Mutating a minibinder against a bacterial rubrerythrin-domain protein

The target, a rubrerythrin diiron-binding domain-containing protein: MRSFWKKFRETGRKDPDEGKGQYGVDYVGVSELMRFNRNLLEARKHERSGIDLYTRFLEEANDERGREMYRKLLEEERRHIRMVEEEIEEHKKQGCWS

The starting binder, 87 residues long: MTEEEEFSRDLREALPQIVRIAGGEPANYAPIRRLADGGEATASRVADAVIEEGLLDPFVAAFKRTRDPEVRKVIYSTIVAVREKLQ

Co-folded model of the target and the binder:
Amino acid sequence: MRSFWKKFRETGRKDPDEGKGQYGVDYVGVSELMRFNRNLLEARKHERSGIDLYTRFLEEANDERGREMYRKLLEEERRHIRMVEEEIEEHKKQGCWS
Amino acid sequence: MTEEEEFSRDLREALPQIVRIAGGEPANYAPIRRLADGGEATASRVADAVIEEGLLDPFVAAFKRTRDPEVRKVIYSTIVAVREKLQ
């Protein structure tokens, strides 16, 4: 196929504002944004695993001291997952999530 | 009009607008938003075209220059698909 688009391949390359956070978010670049999104997915998976773990400990416990500790741990994991999910939602709002 | 013909029309209309965004020019977002209606499968097909025509740099530049979330979603998902295909 003959390429009509060849003349546009360098359009926007070396934008003078590149690296300055010019379009409403302070991103270092698209590659770093993609890494951040992957890290958010991994963090969410990790926090979900922690929630599952402490839920199981709580269900299996036969003493109140253990249950009290597992409730505290579970509360912290739930707080952490909310932080991660809020960041993911902000990325979606900005059209930066895939 | 078939789905294939509709996609080809939308792509043909959207690519010049994305290039205009990349160059800092005013652009018509309507054809770009029509591509968004196709979801992940559309991103893969747009990415094929971007790879074939070598348009990754314009897509990156356009992403940096527009604040429209729907247009950004199309461009970002295409960039992601390009990177995955080139691994």

At the outset, binder helices 1, 3 and 4 gather around target W5, F8 and R9, while helices 4 and 5 cover target V30, L33, M34 and the tail from Q94 to S98. All structures and outcomes here are computed rather than measured, and real binding may differ. Each round mutates the best design so far, called the parent sequence.

1. Q: How does K73Q alter the way the binder recognises the target? A: Predicted recognition worsens. In binder helix 5, K73 only grazes target G95, whereas glutamine rests against it and the residue forms hydrogen bonds with the target backbone at G95 and W97. These added contacts do not explain the loss. K73 stays.

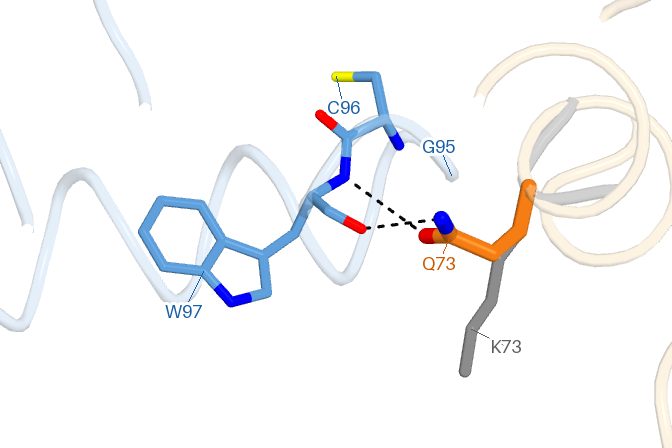
K73Q beside target G95, C96 and W97, with the old side chain gray, the new one orange and target residues blue. These views use one predicted model apiece and draw its polar contacts as dashes; the text follows the consensus of the predictions, so the two can differ.

2. Q: Is the R83A variant going to bind the target worse? A: No, it is predicted to bind better. The helix 5 arginine hydrogen-bonds to target S31 and lies against M34; alanine meets target F4 instead. The binder shifts, giving up helix 1 contacts with target W5 and F8, while its L56 gains target F8 and Y27 and its D57 gains target V25. A nonpolar residue may suit this greasy patch better than a charged one. R83A is carried forward.

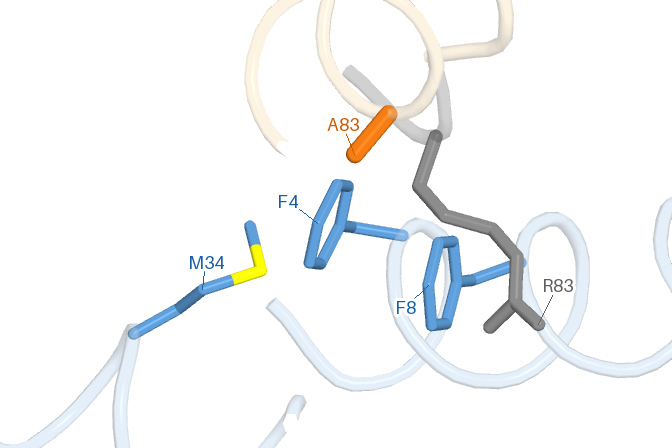
R83A with target F4, F8 and M34.

3. Q: Is binding gained or reduced with Q87M? A: Neither; predicted binding is about unchanged. At the binder's C-terminus, glutamine skims target F4 and K7, while methionine settles against F4. Binder L56 also gains target G12, and binder D57 a backbone hydrogen bond to target Y27, with no evident benefit. The parent sequence keeps Q87.

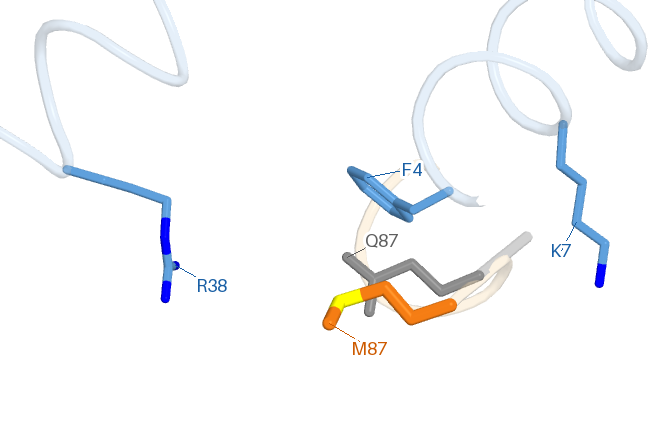
Q87M with target F4, K7 and R38.

4. Q: Does G54N weaken binding? A: No, modelled binding looks unaffected. Neither residue in this binder loop makes lasting contact with the target, which may explain the tolerance, although the binder moves and its L56 reaches target F4. The mutation is not kept.

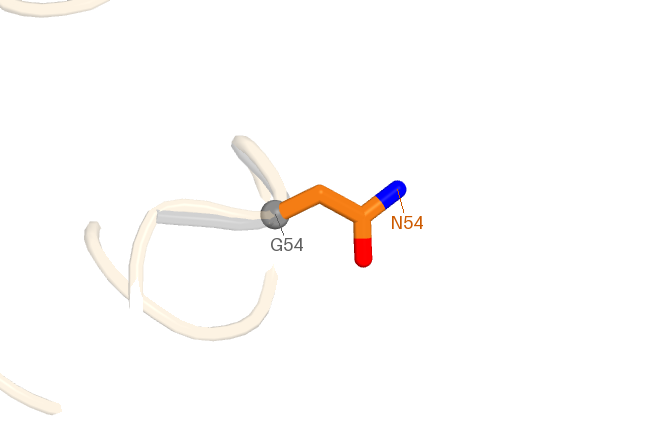
G54N, with no target residue near enough to draw.

5. Q: Would the L56F/R72Q variant be a stronger or a weaker candidate for binding the target? A: Far weaker, the prediction suggests. In the parent sequence, L56 in helix 4 nestles against target F8 and Y27, while R72 in helix 5 hydrogen-bonds to the backbone of target Q94 and touches G95. The variant cannot be placed reliably on the target, so its contacts are unknown. Phenylalanine might crowd the site or glutamine might lack reach, but neither can be singled out. Both are dropped.

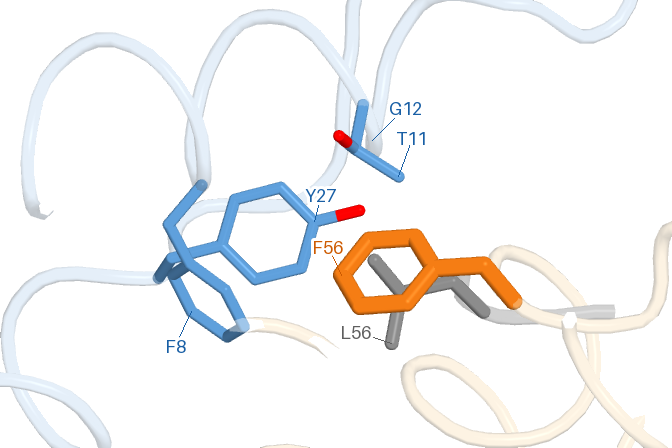
L56F laid onto the earlier pose, with target F8, T11, G12 and Y27.

6. Q: How does Y76I alter recognition of the target? A: It worsens in the model. The helix 5 tyrosine spans target L33, M34, C96, W97 and S98 and hydrogen-bonds to N37. Isoleucine retains only S98, and the binder shifts, its L56 trading target F8 for F4. A short, branched side chain probably cannot bridge the target's helix and tail as a broad ring does. Y76 stays.

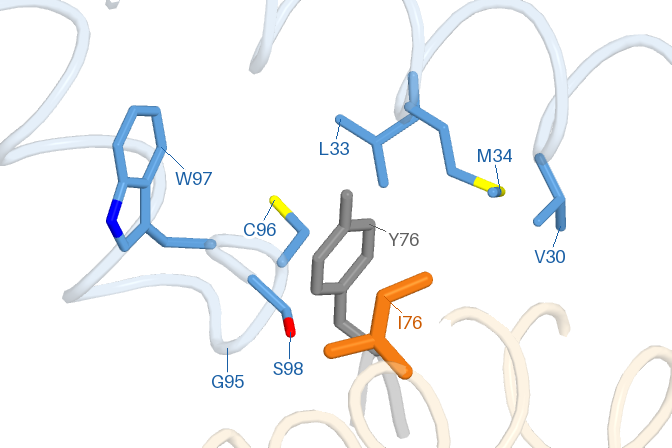
Y76I with target V30, L33, M34 and G95 through S98.

7. Q: Is the A83F variant going to bind the target worse? A: No, it is expected to bind about equally. Alanine touches target F4, whereas phenylalanine lies on target Y27 and M34. The binder repositions, regaining helix 1 contacts with target W5 and F8 but losing some at target Q94 and G95. Since a large ring is tolerated, arginine's drawback here may be charge more than size. The parent sequence keeps A83.

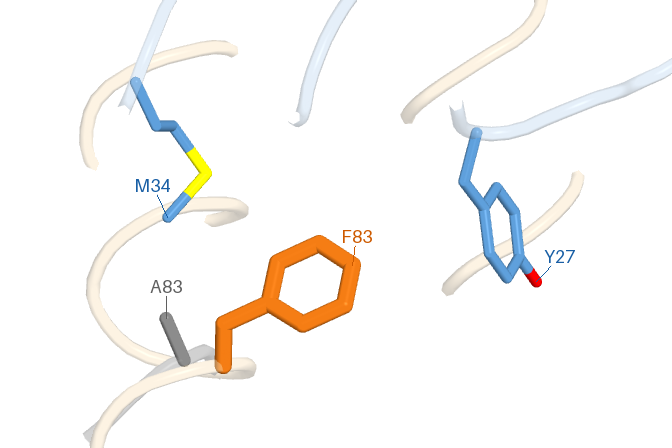
A83F with target Y27 and M34.

8. Q: Is binding gained or reduced with K73H/Y76F? A: Gained, by prediction. Binder H73 keeps the packing and backbone hydrogen bond that K73 now makes with target G95, and adds a hydrogen bond to the backbone of target W97. Binder F76 loses tyrosine's bond to target N37 but preserves its packing, suggesting that the ring matters more than the hydroxyl. Neither mutation is tested alone, so the credit cannot be divided. Both enter the parent sequence.

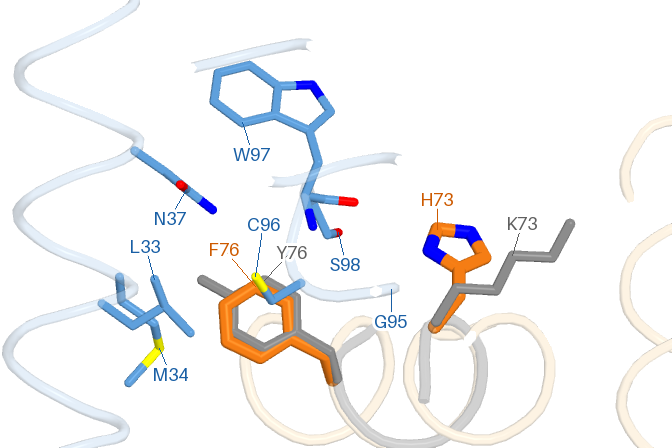
K73H/Y76F with target L33, M34, N37 and G95 through S98.

9. Q: Does P69Q/S77D weaken binding? A: Yes, predicted binding falls sharply. In binder helix 5, P69 brushes target K93 to G95 and S77 brushes target S98. Glutamine now leans on K93 and Q94, and aspartate hydrogen-bonds to S98, so the contacts do not account for the fall. Losing proline's rigidity or placing a negative charge near the target's C-terminus could be responsible. Both are dropped.

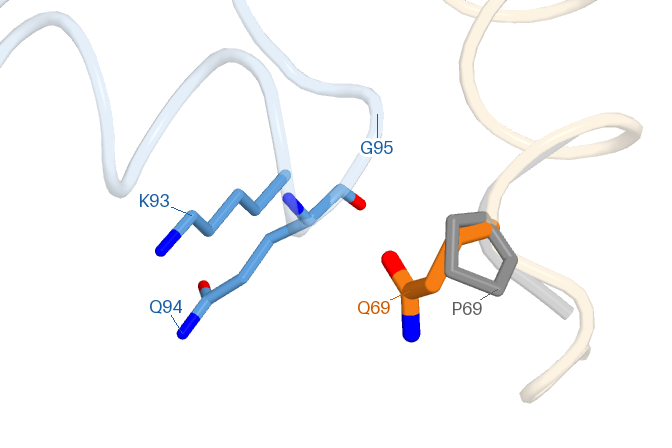
P69Q with target K93, Q94 and G95.

10. Q: Would E53G make a stronger or a weaker candidate? A: Neither; it seems equivalent in the model. This helix 3 position touches the target in the starting design, but now neither glutamate nor glycine engages it consistently, so there is probably little to lose. E53 stays.

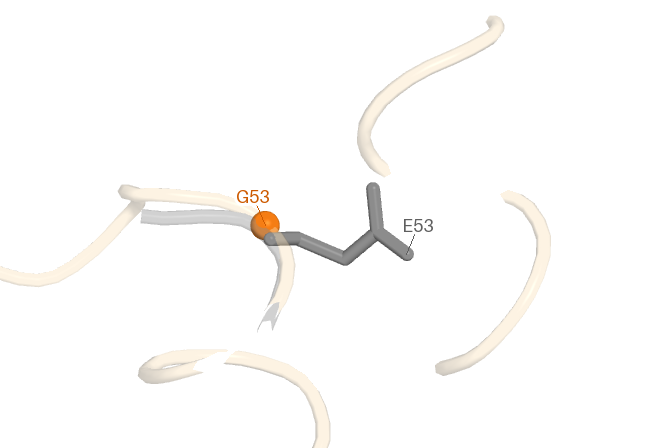
E53G, with no target residue near enough to draw.

11. Q: How does L56H alter the way the binder recognises the target? A: Computed recognition worsens. Leucine fits against the rings of target F8 and Y27, while histidine hardly reaches Y27. The binder shifts and its A83 leaves target F4. The more polar side chain appears a poor match for this aromatic surface, and L56 is retained.

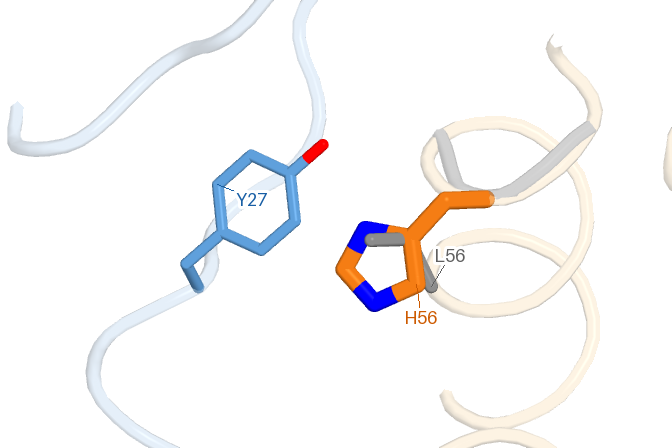
L56H with target Y27.

12. Q: Is the P58A variant going to bind worse? A: No, about equally, according to the prediction. Neither proline nor alanine at this helix 4 position holds a steady contact with the target. Elsewhere, binder P69 meets target K93 and binder S77 hydrogen-bonds to target S98, without clear benefit. P58 stays.

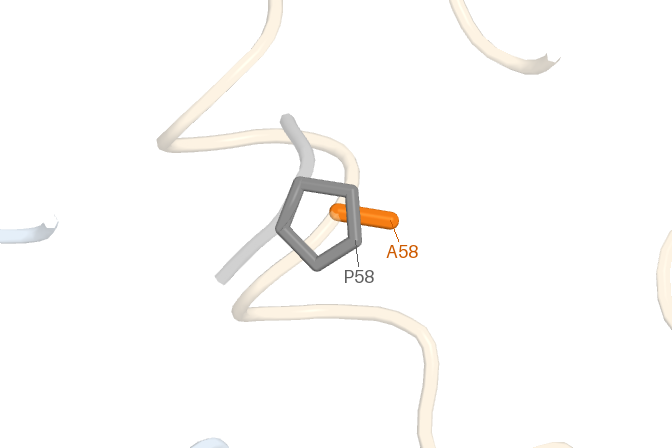
P58A, with no target residue near enough to draw.

13. Q: Is binding gained or reduced with K64N? A: Gained, in the model. Lysine and asparagine at this helix 4 position both hydrogen-bond to the backbone of target D26. The difference lies elsewhere: binder V60, A61 and P69 gain contacts with target V30, V25 and K93, respectively. Making the bond with a shorter side chain may let the helix sit closer. K64N joins the parent sequence.

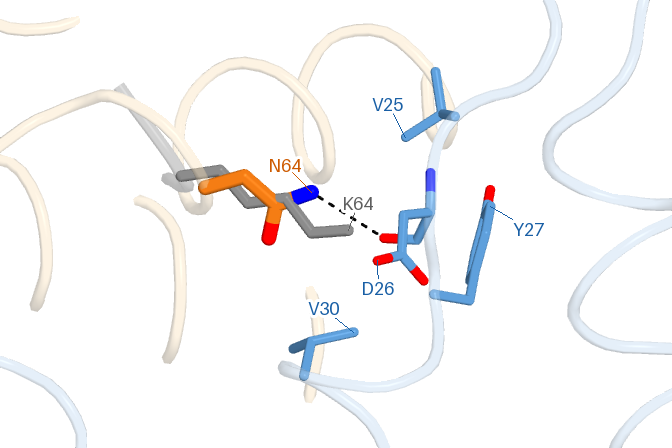
K64N with target V25, D26, Y27 and V30.

14. Q: Does R72H weaken binding? A: Yes, it is predicted to. Histidine keeps arginine's hydrogen bond to the backbone of target Q94 and its contact with G95, so the direct contacts offer no explanation. Nearby, binder H73 loses its packing against G95 and binder P69 slides from target K93 to Q94, hinting at a poorer fit along the tail. R72 stays.

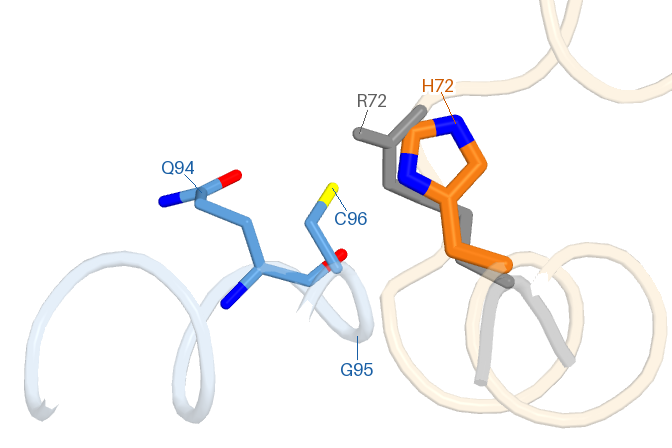
R72H with target Q94, G95 and C96.

15. Q: Would N64Q make a stronger or a weaker candidate? A: Weaker, it seems from the model. Glutamine offers the same amide one carbon further out, but loses the backbone hydrogen bond to target D26 and only skims D26 and V30. Binder V60 and F76 lose target V30, and binder A61 loses target V25. Side-chain length appears to matter, and N64 is retained.

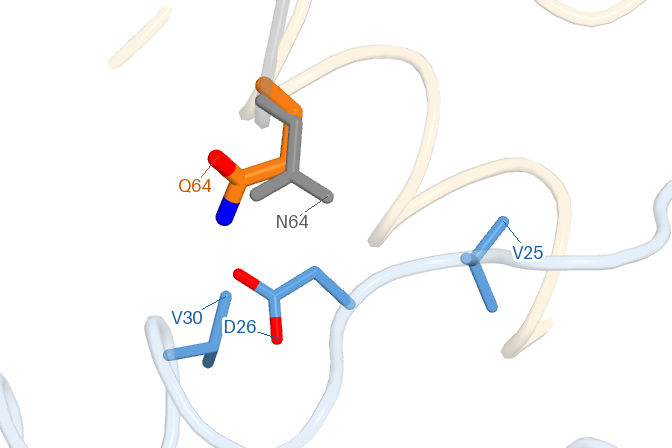
N64Q with target V25, D26 and V30.

16. Q: How does L86M alter recognition of the target? A: Predicted recognition is essentially unchanged. At the end of binder helix 5, leucine touches target F8 and T11 and makes a backbone hydrogen bond with K7. Methionine meets target F4 instead, as the binder shifts and loses contacts at target G12 and V30. One nonpolar contact may compensate for others. L86 stays.

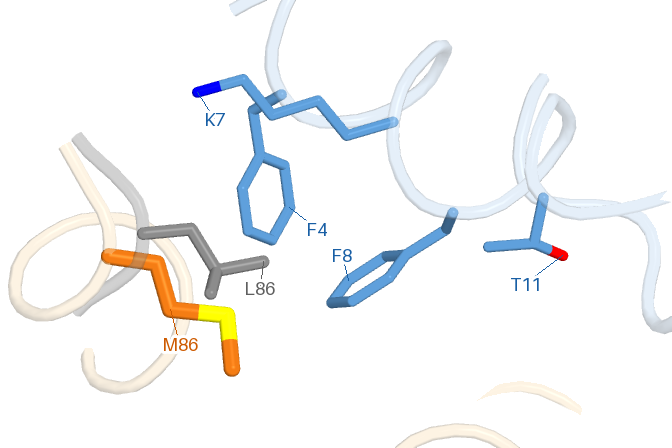
L86M with target F4, K7, F8 and T11.

17. Q: Is the V80L variant going to bind the target worse? A: Yes, worse binding is expected. Both residues sit in helix 5 against target M34 and S98, so the contacts leave the loss unexplained. Leucine's extra bulk may simply fit less comfortably. The parent sequence keeps V80.

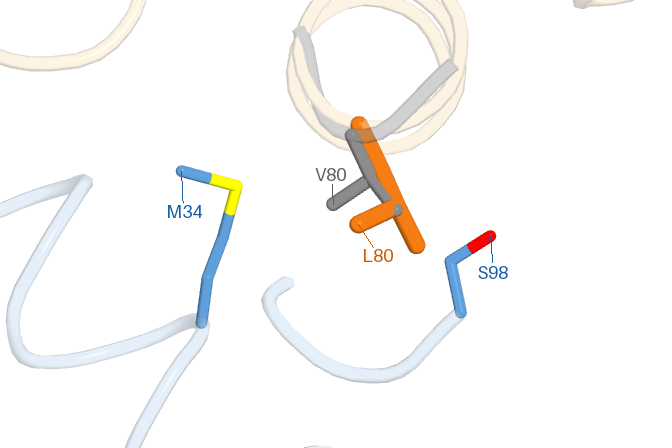
V80L with target M34 and S98.

18. Q: Is binding gained or reduced with N64D? A: Reduced, by prediction. Aspartate is about asparagine's size but lacks its hydrogen-bond donor, and its charge may repel target D26. The bond to that residue's backbone disappears. The binder picks up contacts with target Y23 but loses those that arrived with K64N. N64 stays.

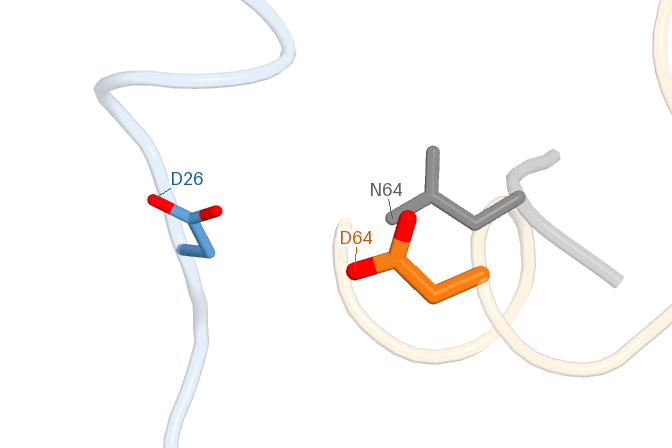
N64D with target D26.

19. Q: Does D57F weaken binding? A: Yes, modelled binding is far weaker. The helix 4 aspartate lies among target G12, R13, V25 and Y27 and hydrogen-bonds to Y27. Phenylalanine touches target G12, E18 and Y27 but loses that bond, and binder V60, A61 and F76 lose contacts with target V25 or V30. A bulky nonpolar ring probably disrupts this partly polar niche. D57 is retained.

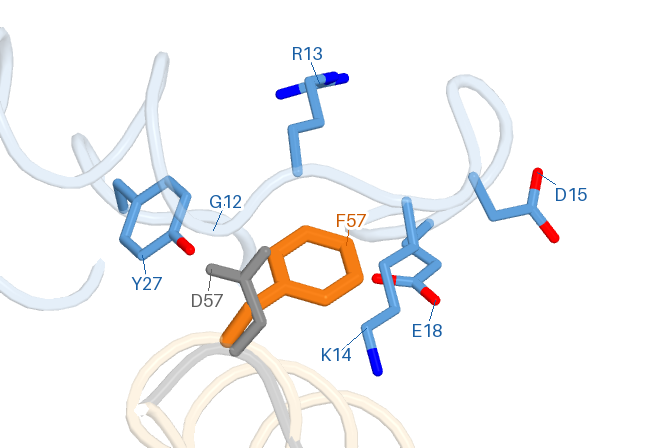
D57F with target G12, R13, K14, D15, E18 and Y27.

The best design overall carries K64N/K73H/Y76F/R83A. Its interface is confidently modelled, and it is predicted to bind far better than the starting binder.

Its sequence: MTEEEEFSRDLREALPQIVRIAGGEPANYAPIRRLADGGEATASRVADAVIEEGLLDPFVAAFNRTRDPEVRHVIFSTIVAVAEKLQ

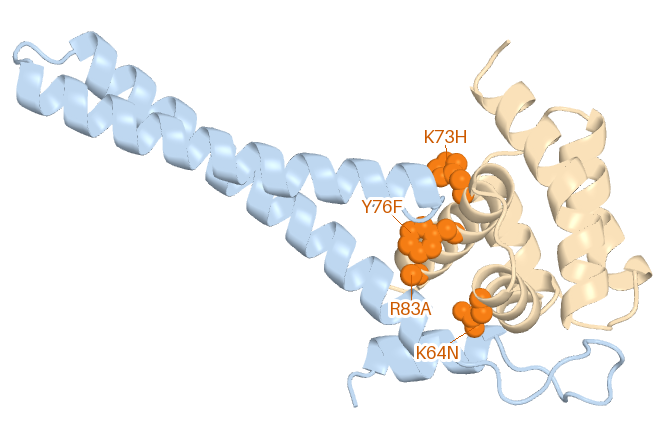
The final complex, with the target pale blue, the binder pale orange and side chains that differ from the start as orange spheres.

The predictions favor an interface carried mainly by binder helices 4 and 5, with nonpolar side chains on the target's greasy surfaces. Leucine at binder 56 suits target F8 and Y27, an aromatic ring at 76 bridges target L33, M34 and the tail, and valine does better than leucine at 80. At binder 83, alanine improves on arginine, and phenylalanine does about as well as alanine.

Around this core, they favor well-placed polar groups: binder D57 bonding to target Y27, and binder N64 and R72 bonding to the target backbone at D26 and Q94. Binder H73 reaches the backbone of target W97, though it is supported only together with F76.

They disfavor histidine at binder 56 or 72, phenylalanine at 57, glutamine or aspartate at 64, glutamine at 73, isoleucine at 76, and the pairs L56F/R72Q and P69Q/S77D. The substitutions tried at binder 53, 54, 58, 86 and 87 make little predicted difference, and added contacts alone are no assurance of a better design.